A binding site made of exposed strands and short loops poses an awkward chemical problem. Greasy side chains lie beside polar groups and backbone atoms, so a binder has to cover the first without cutting the others off from hydrogen-bond partners. Here a nanobody faces such a site on the large ribosomal subunit protein bL21 from Hamiltonella defensa subsp. Acyrthosiphon pisum. Nothing was measured in a lab: all structures and effects on binding are a model's predictions.

Target sequence: MYAVFQSGGKQHRVTEGETVRLEKLSNVTGEKINFNQVLMISDGETIKVGAPLINGGLVQAEVMAHGRADKIKIIKFRRRKHYRKQQGHRQWFTDVKIIGIIS

Starting nanobody: EVQLLESGGGLVQPGGSLRLSCAASGFTSDYYYMSWVRQAPGKGPEWVSGIVSFVDVTYYARSVKGRFTISRDNSKNTLYLQMNSLRAEDTAVYYCARTDVAKVKTPHNRDFDYRGQGTLVTVSS

Modelled complex:
């Protein structure tokens, strides 16, 4: 069984027991969360699809950790011969463990 | 008015490729199950592939998995079926279909709201 839910403007396809990295949440480590923006649930043989959200659909998770994403090095060239600029880009994340999928 | 118009069919040799298109009008297809269904001469309809485009989830019949690719271009409101490694048994009229997501219980759904006129694909040496 898997679900697709939306968090932080991104879609995540998840199964129970999976650890998923999300955009930072304010929840504390160990806190249990319900995600109600569920777009789809599949149990292998059947599917349930929202329009766009499934009424009553929930993905339950537990906050495992918060951290900072790896630095992404962005090199910009203005007209290839005049200027080179390096930028570091860092995003905070929250890892959650999926503990239940409810349809 | 809802319209679905298939194109891209033709005669092709075994092992060849074709790309089918389905131009949709009269609706935005973001919140529908869009699918390809085919009907070979003297046979009933066979579900081929489907897509839930707003979650980018695709499904394939076992007979075409690995050879066919369903896709959608939302900017053109057009559904595609890329068919590779074609076989004689792929000979059929191919229809694109739209199904309200509330009616979809399985990926191989044949209970559709609208179906196009179809495009003929013939695989023959």
């Amino acid at each position: 069984m898997y679900a697709v839910f939306q968090s932080g403007g991104k879609q995540h396809r998840v199964t129970e027991g999976e650890t998923v990295r999300l955009e930072k949440l304010s929840n504390v480590t160990g806190e249990k969360i319900n995600f109600n923006q569920v777009l789809m649930i599949s149990d292998g043989e059947t599917i349930k699809v929202g329009a766009p959200l499934i009424n009553g659909g929930l993905v339950q998770a537990e906050v495992m950790a918060h951290g900072r994403a790896d630095k992404i090095k962005i090199i910009k060239f203005r007209r290839r011969k005049h200027y080179r600029k390096q930028q570091g880009h860092r995003q905070w994340f929250t890892d959650v463990k999926i503990i239940g999928i409810i349809s | 008015e809802v319209q679905l118009l298939e194109s891209g069919g033709g005669l092709v040799q075994p092992g060849g490729s074709l790309r089918l298109s389905c131009a949709a009008s009269g609706f935005t297809s973001d919140y529908y199950y869009m699918s390809w269904v085919r009907q070979a001469p003297g046979k009933g309809p066979e579900w081929v592939s489907g897509i839930v485009s707003f979650v980018d989830v695709t499904y394939y019949a076992r007979s075409v998995k690995g050879r066919f690719t369903i896709s959608r271009d939302n900017s053109k409101n057009t559904l595609y079926l890329q068919m590779n490694s074609l076989r004689a048994e792929d000979t059929a009229v191919y229809y694109c279909a739209r199904t309200d997501v509330a009616k979809v219980k399985t990926p191989h759904n044949r209970d559709f709201d609208y179906r196009g006129q179809g495009t003929l694909v013939t695989v023959s040496s």

Residues are numbered sequentially along each chain, with no antibody numbering scheme. At the start, the binder's CDR2 loop lays V52, F54, V55, V57 and Y59 across a hydrophobic patch formed by target V4, L39, M40, I47, V49 and P52. CDR3 gathers around target I47, V49 and A51, while Y31 in CDR1 rests on target P52. Each round starts from the best design so far.

## Round 1: V55I

The change V55I, in CDR2, ranks worse and is dropped. Valine sits against target V4 and L39. Isoleucine adds just one carbon, but the model cannot place this variant reliably, so contacts offer no explanation.

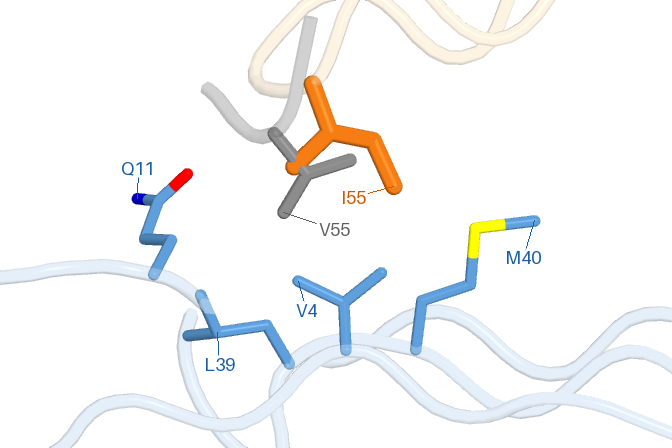
V55I near target V4, Q11, L39 and M40, with the old side chain gray, the new one orange and target residues blue. Each close-up shows one of several predicted models, with close polar atoms joined by dashes; the text counts only contacts that most of the models share.

## Round 2: V52I and P107Y

Pairing V52I in CDR2 with P107Y in CDR3 weakens the modelled interaction, so the starting design stays. Binder V52 normally touches target V49, and P107 touches target I47. Both replacements are bulkier, but the new pose is uncertain and neither can be singled out.

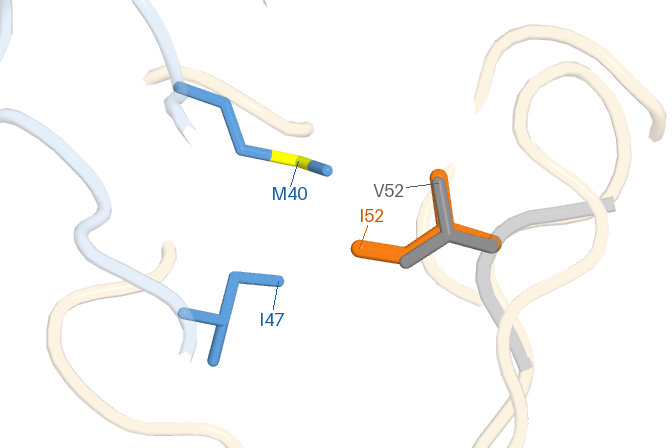
V52I with target M40 and I47, the old binder overlaid on the new pose.

## Round 3: V55I and Y59W

V55I returns alongside Y59W, also in CDR2, and the pair ranks better, becoming the best design so far. Binder I55 meets target L39 and M40. W59 keeps tyrosine's contacts with target M40 and I47 but gives up its hydrogen bond to target Y2, and binder F54 slips off target L39.

Since V55I alone ranked worse, the gain appears to depend on tryptophan. Covering the hydrophobic surface here may matter more than the lost hydrogen bond.

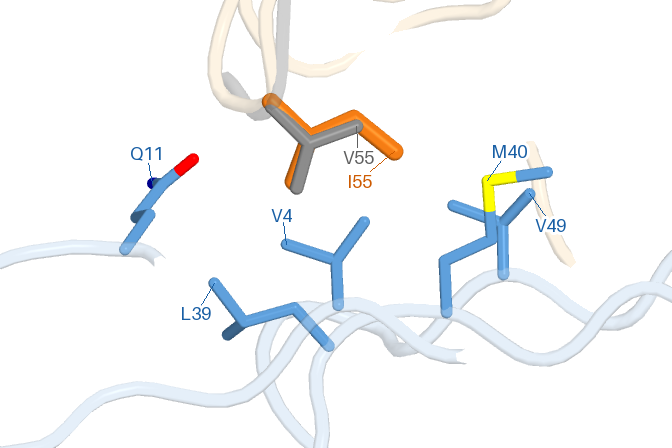
V55I among target V4, Q11, L39, M40 and V49.

## Round 4: V104W and T106D

With V104W and T106D in CDR3, computed binding goes down sharply, and both are discarded. Binder V104 lay against target I47, while T106 only grazed target E45 and I47. A crowded tryptophan or an aspartate repelled by E45 could be responsible, but there is no dependable pose to check.

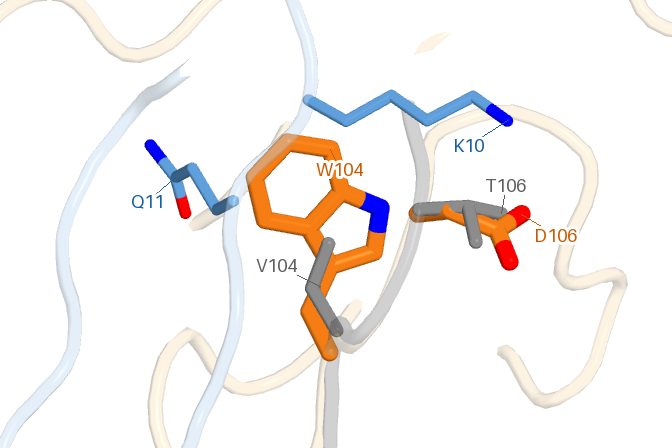
V104W and T106D with target K10 and Q11, the old binder overlaid on the new pose.

## Round 5: V101Y and K105V

The CDR3 changes V101Y and K105V rank lower and are not kept. Binder Y101 still reaches target V49 but loses A51. V105 preserves the backbone hydrogen bond to target I47 and adds contact with T46. Elsewhere, binder F54 regains target L39, while V57 moves from target M40 to R13. The losses may outweigh the gains.

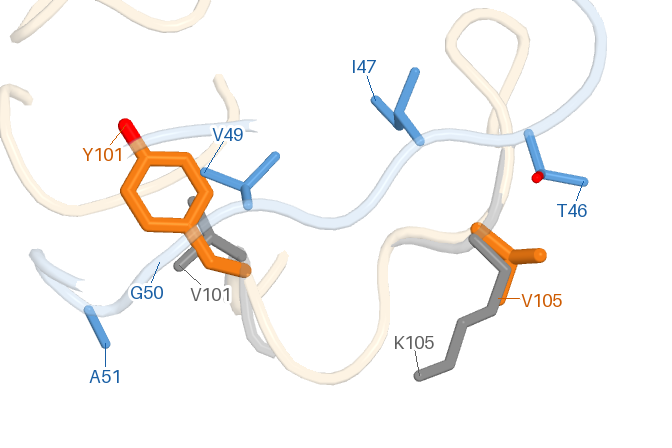
K105V and V101Y beside target T46, I47, V49, G50 and A51.

## Round 6: I55F and K105F

Introducing I55F in CDR2 and K105F in CDR3 makes the modelled interaction far weaker, and neither stays. Binder I55 had nestled against target L39 and M40, and K105 had bonded to target I47 through its backbone. The rings may be hard to accommodate, though the resulting pose is too uncertain to tell.

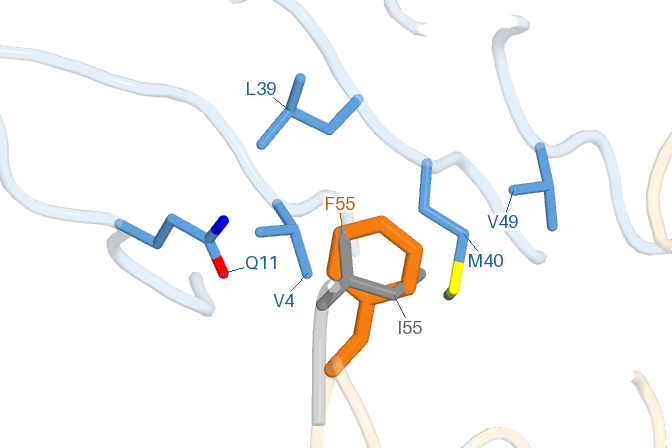
I55F near target V4, Q11, L39, M40 and V49.

## Round 7: T106Q

T106Q, in CDR3, leaves computed binding about the same and is not adopted. Like threonine, glutamine only brushes target E45 and I47, so its longer polar side chain seems to find nothing useful. Binder F54 loses contact with target P52 at no evident cost.

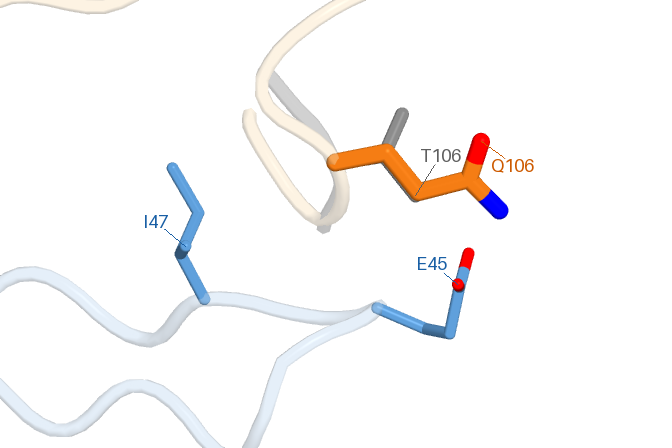
T106Q beside target E45 and I47.

## Round 8: F54Y and I55V

Together, F54Y and I55V in CDR2 rank about level with the round 3 design, which stays. Binder Y54 gains a hydrogen bond to the backbone of target G50 but leaves V49. V55 touches target V4, L39 and M40. Binder D56 also engages target Q11, while V57 loses target M40. These exchanges appear to cancel.

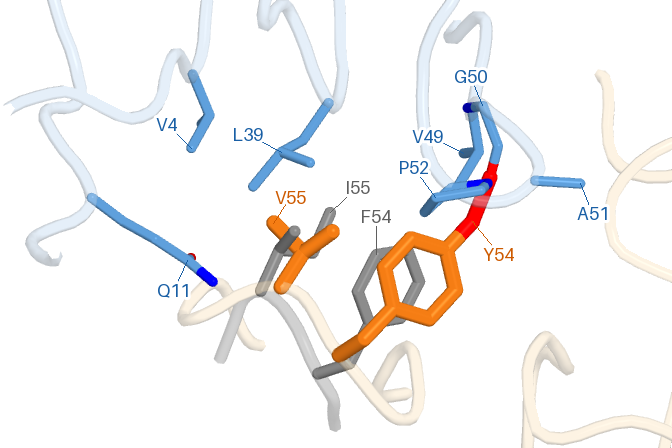
F54Y and I55V with target V4, Q11, L39, V49, G50, A51 and P52.

## Round 9: P107Y and H108R

With P107Y and H108R in CDR3, computed binding goes up by a large margin, and this becomes the best design so far. Proline touched only target I47. Y107 keeps that contact, lies against target E45 and forms a backbone-to-backbone hydrogen bond with it. Binder T106 now bonds to the E45 backbone too, and R108 just reaches E45, where histidine had no lasting target contact.

Proline lacks a backbone NH and restricts the chain, so replacing it plausibly lets the loop pair with the target. Still, the changes come together, and P107Y ranked worse when paired with V52I, so the credit belongs to the pair.

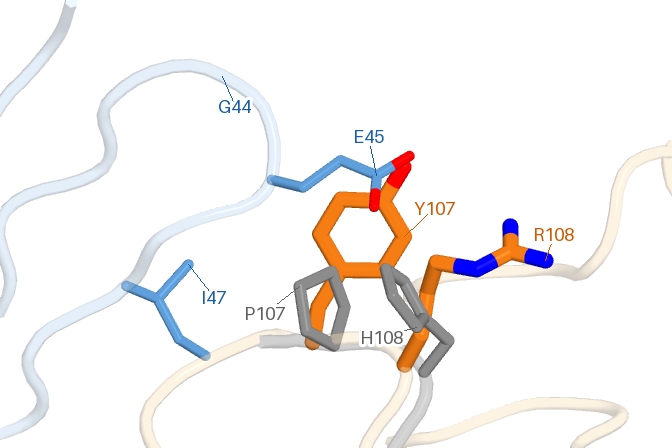
P107Y and H108R alongside target G44, E45 and I47.

## Round 10: F54Y

On its own, F54Y ranks worse, and phenylalanine stays. Tyrosine again bonds to the backbone of target G50 and retains target Q11 and P52. However, it loses target L39 and V49, both of which F54 touches in the current design. The hydroxyl may draw the ring off that hydrophobic surface, and new contacts from binder Y31 and D56 do not compensate.

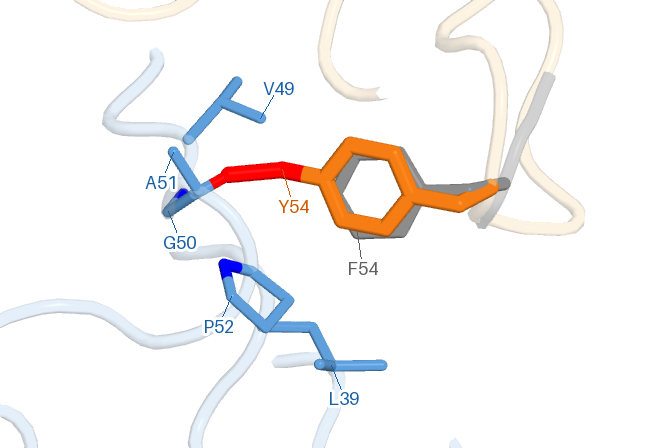
F54Y near target L39, V49, G50, A51 and P52.

## Round 11: F54G and D56Q

F54G and D56Q, both in CDR2, weaken the modelled interaction and are set aside. Both new residues make backbone hydrogen bonds to target Q11, but glycine has no side chain to cover target L39, V49 and P52. Binder I55 also loses target M40, and V101 loses target A51. Reduced hydrophobic coverage is a likely cause.

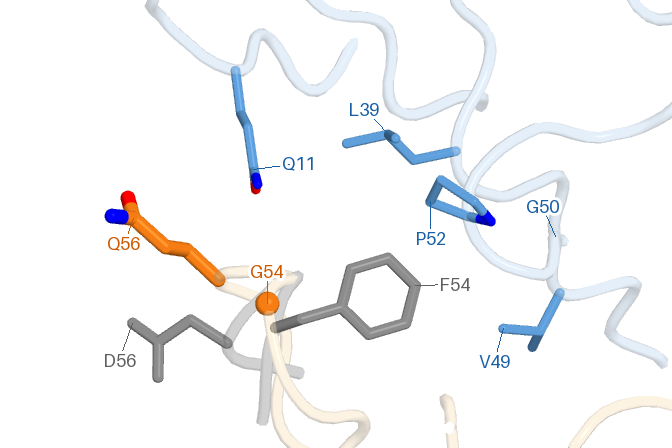
F54G and D56Q with target Q11, L39, V49, G50 and P52.

## Round 12: W59F

W59F, in CDR2, ranks slightly higher and is carried forward. The smaller ring still covers target M40 and I47, and binder Y31 picks up target A51 and P52. A plain aromatic ring seems sufficient here, without the polar group of tyrosine or tryptophan.

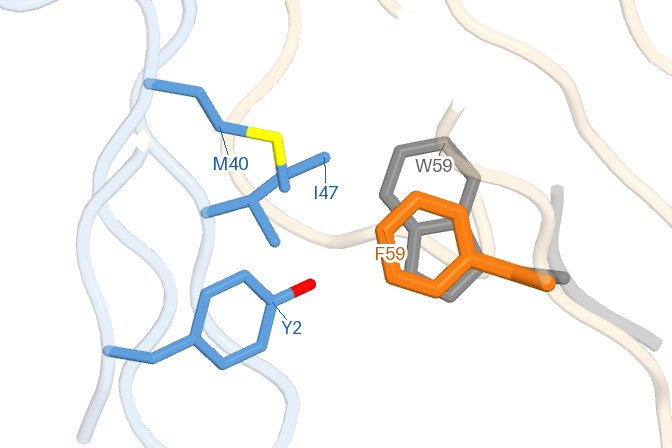
W59F beside target Y2, M40 and I47.

## Round 13: K105F

Tried alone in CDR3, K105F sends computed binding steeply down, so lysine remains. Phenylalanine keeps the backbone bond to target I47 and adds packing against I47 and V49. But although other contacts appear, binder F54 loses its hydrogen bond to target Q11, F59 loses target M40, and V101 loses target A51. Fitting this ring apparently shifts the rest of the interface.

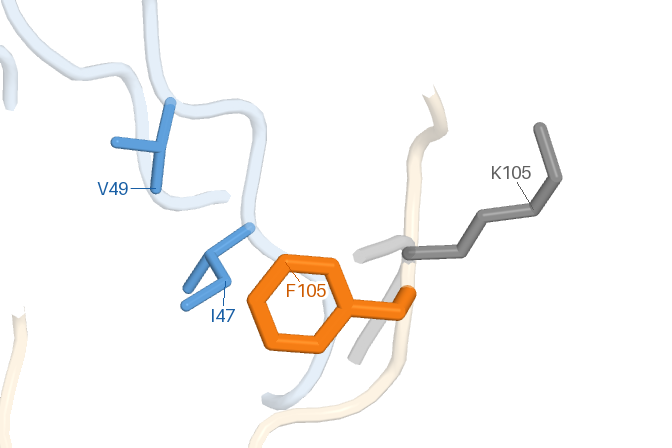
K105F next to target I47 and V49.

## Round 14: I55V and R108H

Restoring two starting residues with I55V and R108H makes little difference to the ranking, so the round 12 design stays. Valine covers target V4, L39 and M40 just as isoleucine now does. Binder R108 has a salt bridge to target E45 at this stage, which histidine replaces with a hydrogen bond.

Binder Y31 loses target A51 and P52, and T106 loses its bond to target E45. The level result suggests that arginine is not essential to the round 9 gain.

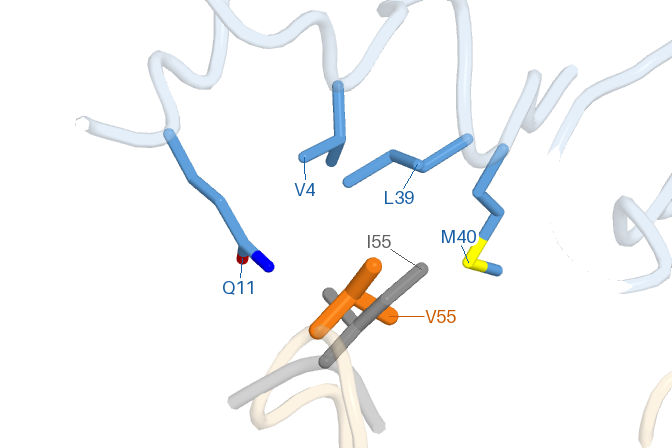
I55V among target V4, Q11, L39 and M40.

## Round 15: F54V and Y107M

Combining F54V in CDR2 with Y107M in CDR3 ranks far worse and is rejected. It removes one ring from target L39, V49 and P52 and another from target E45 and I47. No trustworthy pose emerges, so the damage cannot be divided between them.

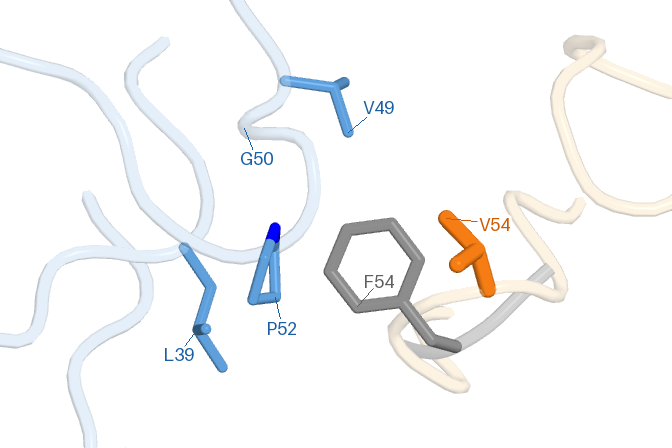
F54V near target L39, V49, G50 and P52.

## Round 16: D56H and T106R

After D56H in CDR2 and T106R in CDR3, the modelled interaction gets weaker, and neither is retained. Binder position 56 only skims target Q11 either way. R106 forfeits threonine's hydrogen bond to the target E45 backbone without forming a salt bridge, and binder V101 loses target A51. The missing bond may matter, though histidine could contribute.

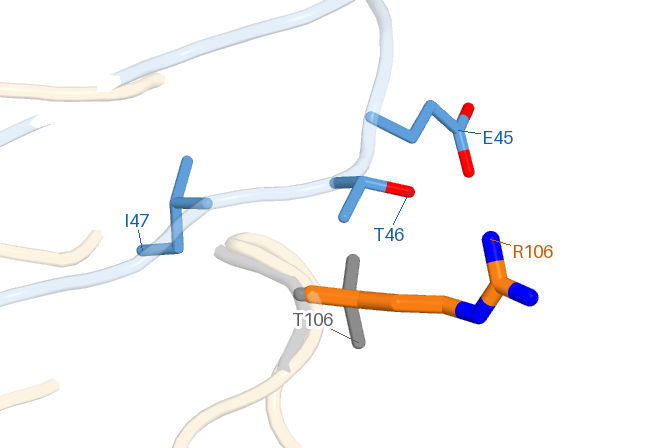
T106R beside target E45, T46 and I47.

## Round 17: Y107R

Y107R, in CDR3, holds computed binding roughly steady, so tyrosine stays. Arginine preserves the backbone bond to target E45 and the packing against E45 and I47. Its added salt bridge to E45 brings no clear benefit, perhaps because exposed charges are already well served by water.

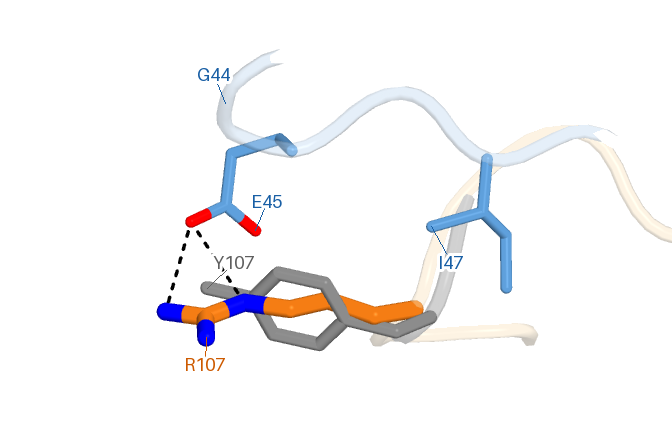
Y107R with target G44, E45 and I47.

## Round 18: D56H and Y107M

The pair D56H and Y107M ranks lower and is dropped. Methionine reproduces tyrosine's contacts with target E45 and I47, while H56 has no consistent partner. Binder F54 loses target L39, and I55 trades target V4 for Q11. D56H has now appeared in two weaker designs, which casts suspicion on it without isolating it.

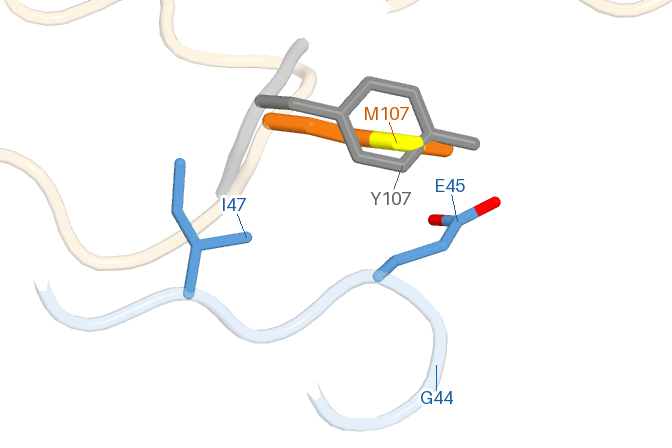
Y107M near target G44, E45 and I47.

## Round 19: F54N and F59Y

With F54N and F59Y in CDR2, the modelled interaction becomes much weaker, and both are discarded. Asparagine puts a small polar group where a ring covered target L39, V49 and P52, and tyrosine restores a hydroxyl to the ring that covered target M40 and I47. Losing F54 is a plausible cause, but the model cannot settle on a pose.

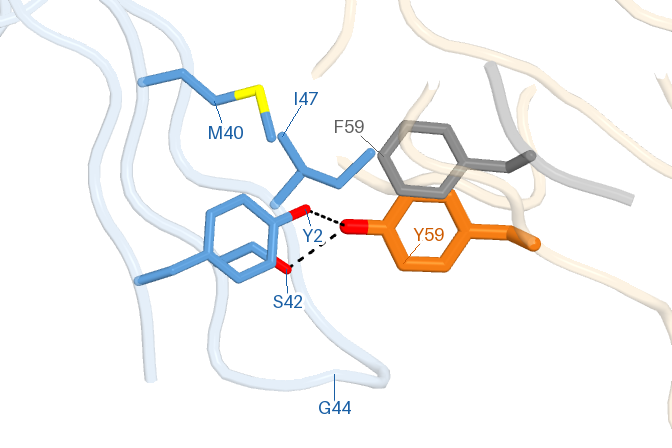
F59Y with target Y2, M40, S42, G44 and I47.

## The resulting design

The best design overall comes from round 12. It carries V55I, Y59F, P107Y and H108R and ranks far higher than the start, with moderate confidence in its predicted interface.

Final nanobody: EVQLLESGGGLVQPGGSLRLSCAASGFTSDYYYMSWVRQAPGKGPEWVSGIVSFIDVTFYARSVKGRFTISRDNSKNTLYLQMNSLRAEDTAVYYCARTDVAKVKTYRNRDFDYRGQGTLVTVSS

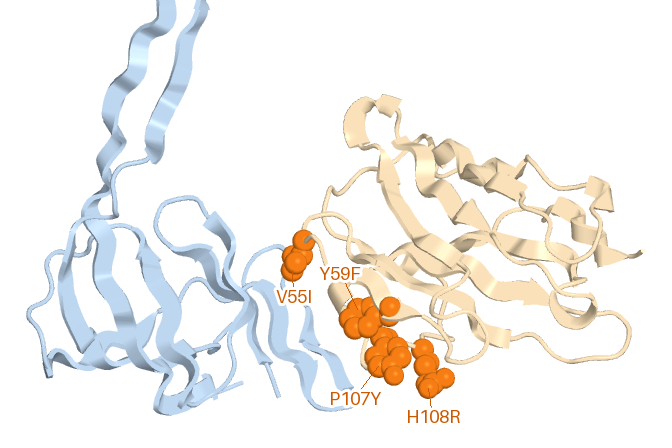
The whole final complex, with the target pale blue, the binder pale orange and side chains that differ from the start as orange spheres.

## What this target wants

The predictions favor a hydrophobic CDR2. Phenylalanine suits binder position 54, over target L39, V49 and P52, and narrowly beats tryptophan at 59, over target M40 and I47. Valine or isoleucine at 55 covers target V4, L39 and M40. Binder Y31 and the compact valines at 52, 57, 101 and 104 complete the nonpolar surface.

In CDR3, they favor backbone pairing, from binder 105 to target I47 and from binder 107 to target E45, supported by binder T106. Tyrosine or arginine serves at 107, and arginine or histidine appears acceptable at 108.

The predictions argue against phenylalanine at 105 and against trading the hydrophobic coverage of F54 for a hydrogen bond. Less certainly, because those changes came in pairs, they also disfavor small residues at 54, histidine at 56, charges at 106, and large rings at 55, 101 or 104.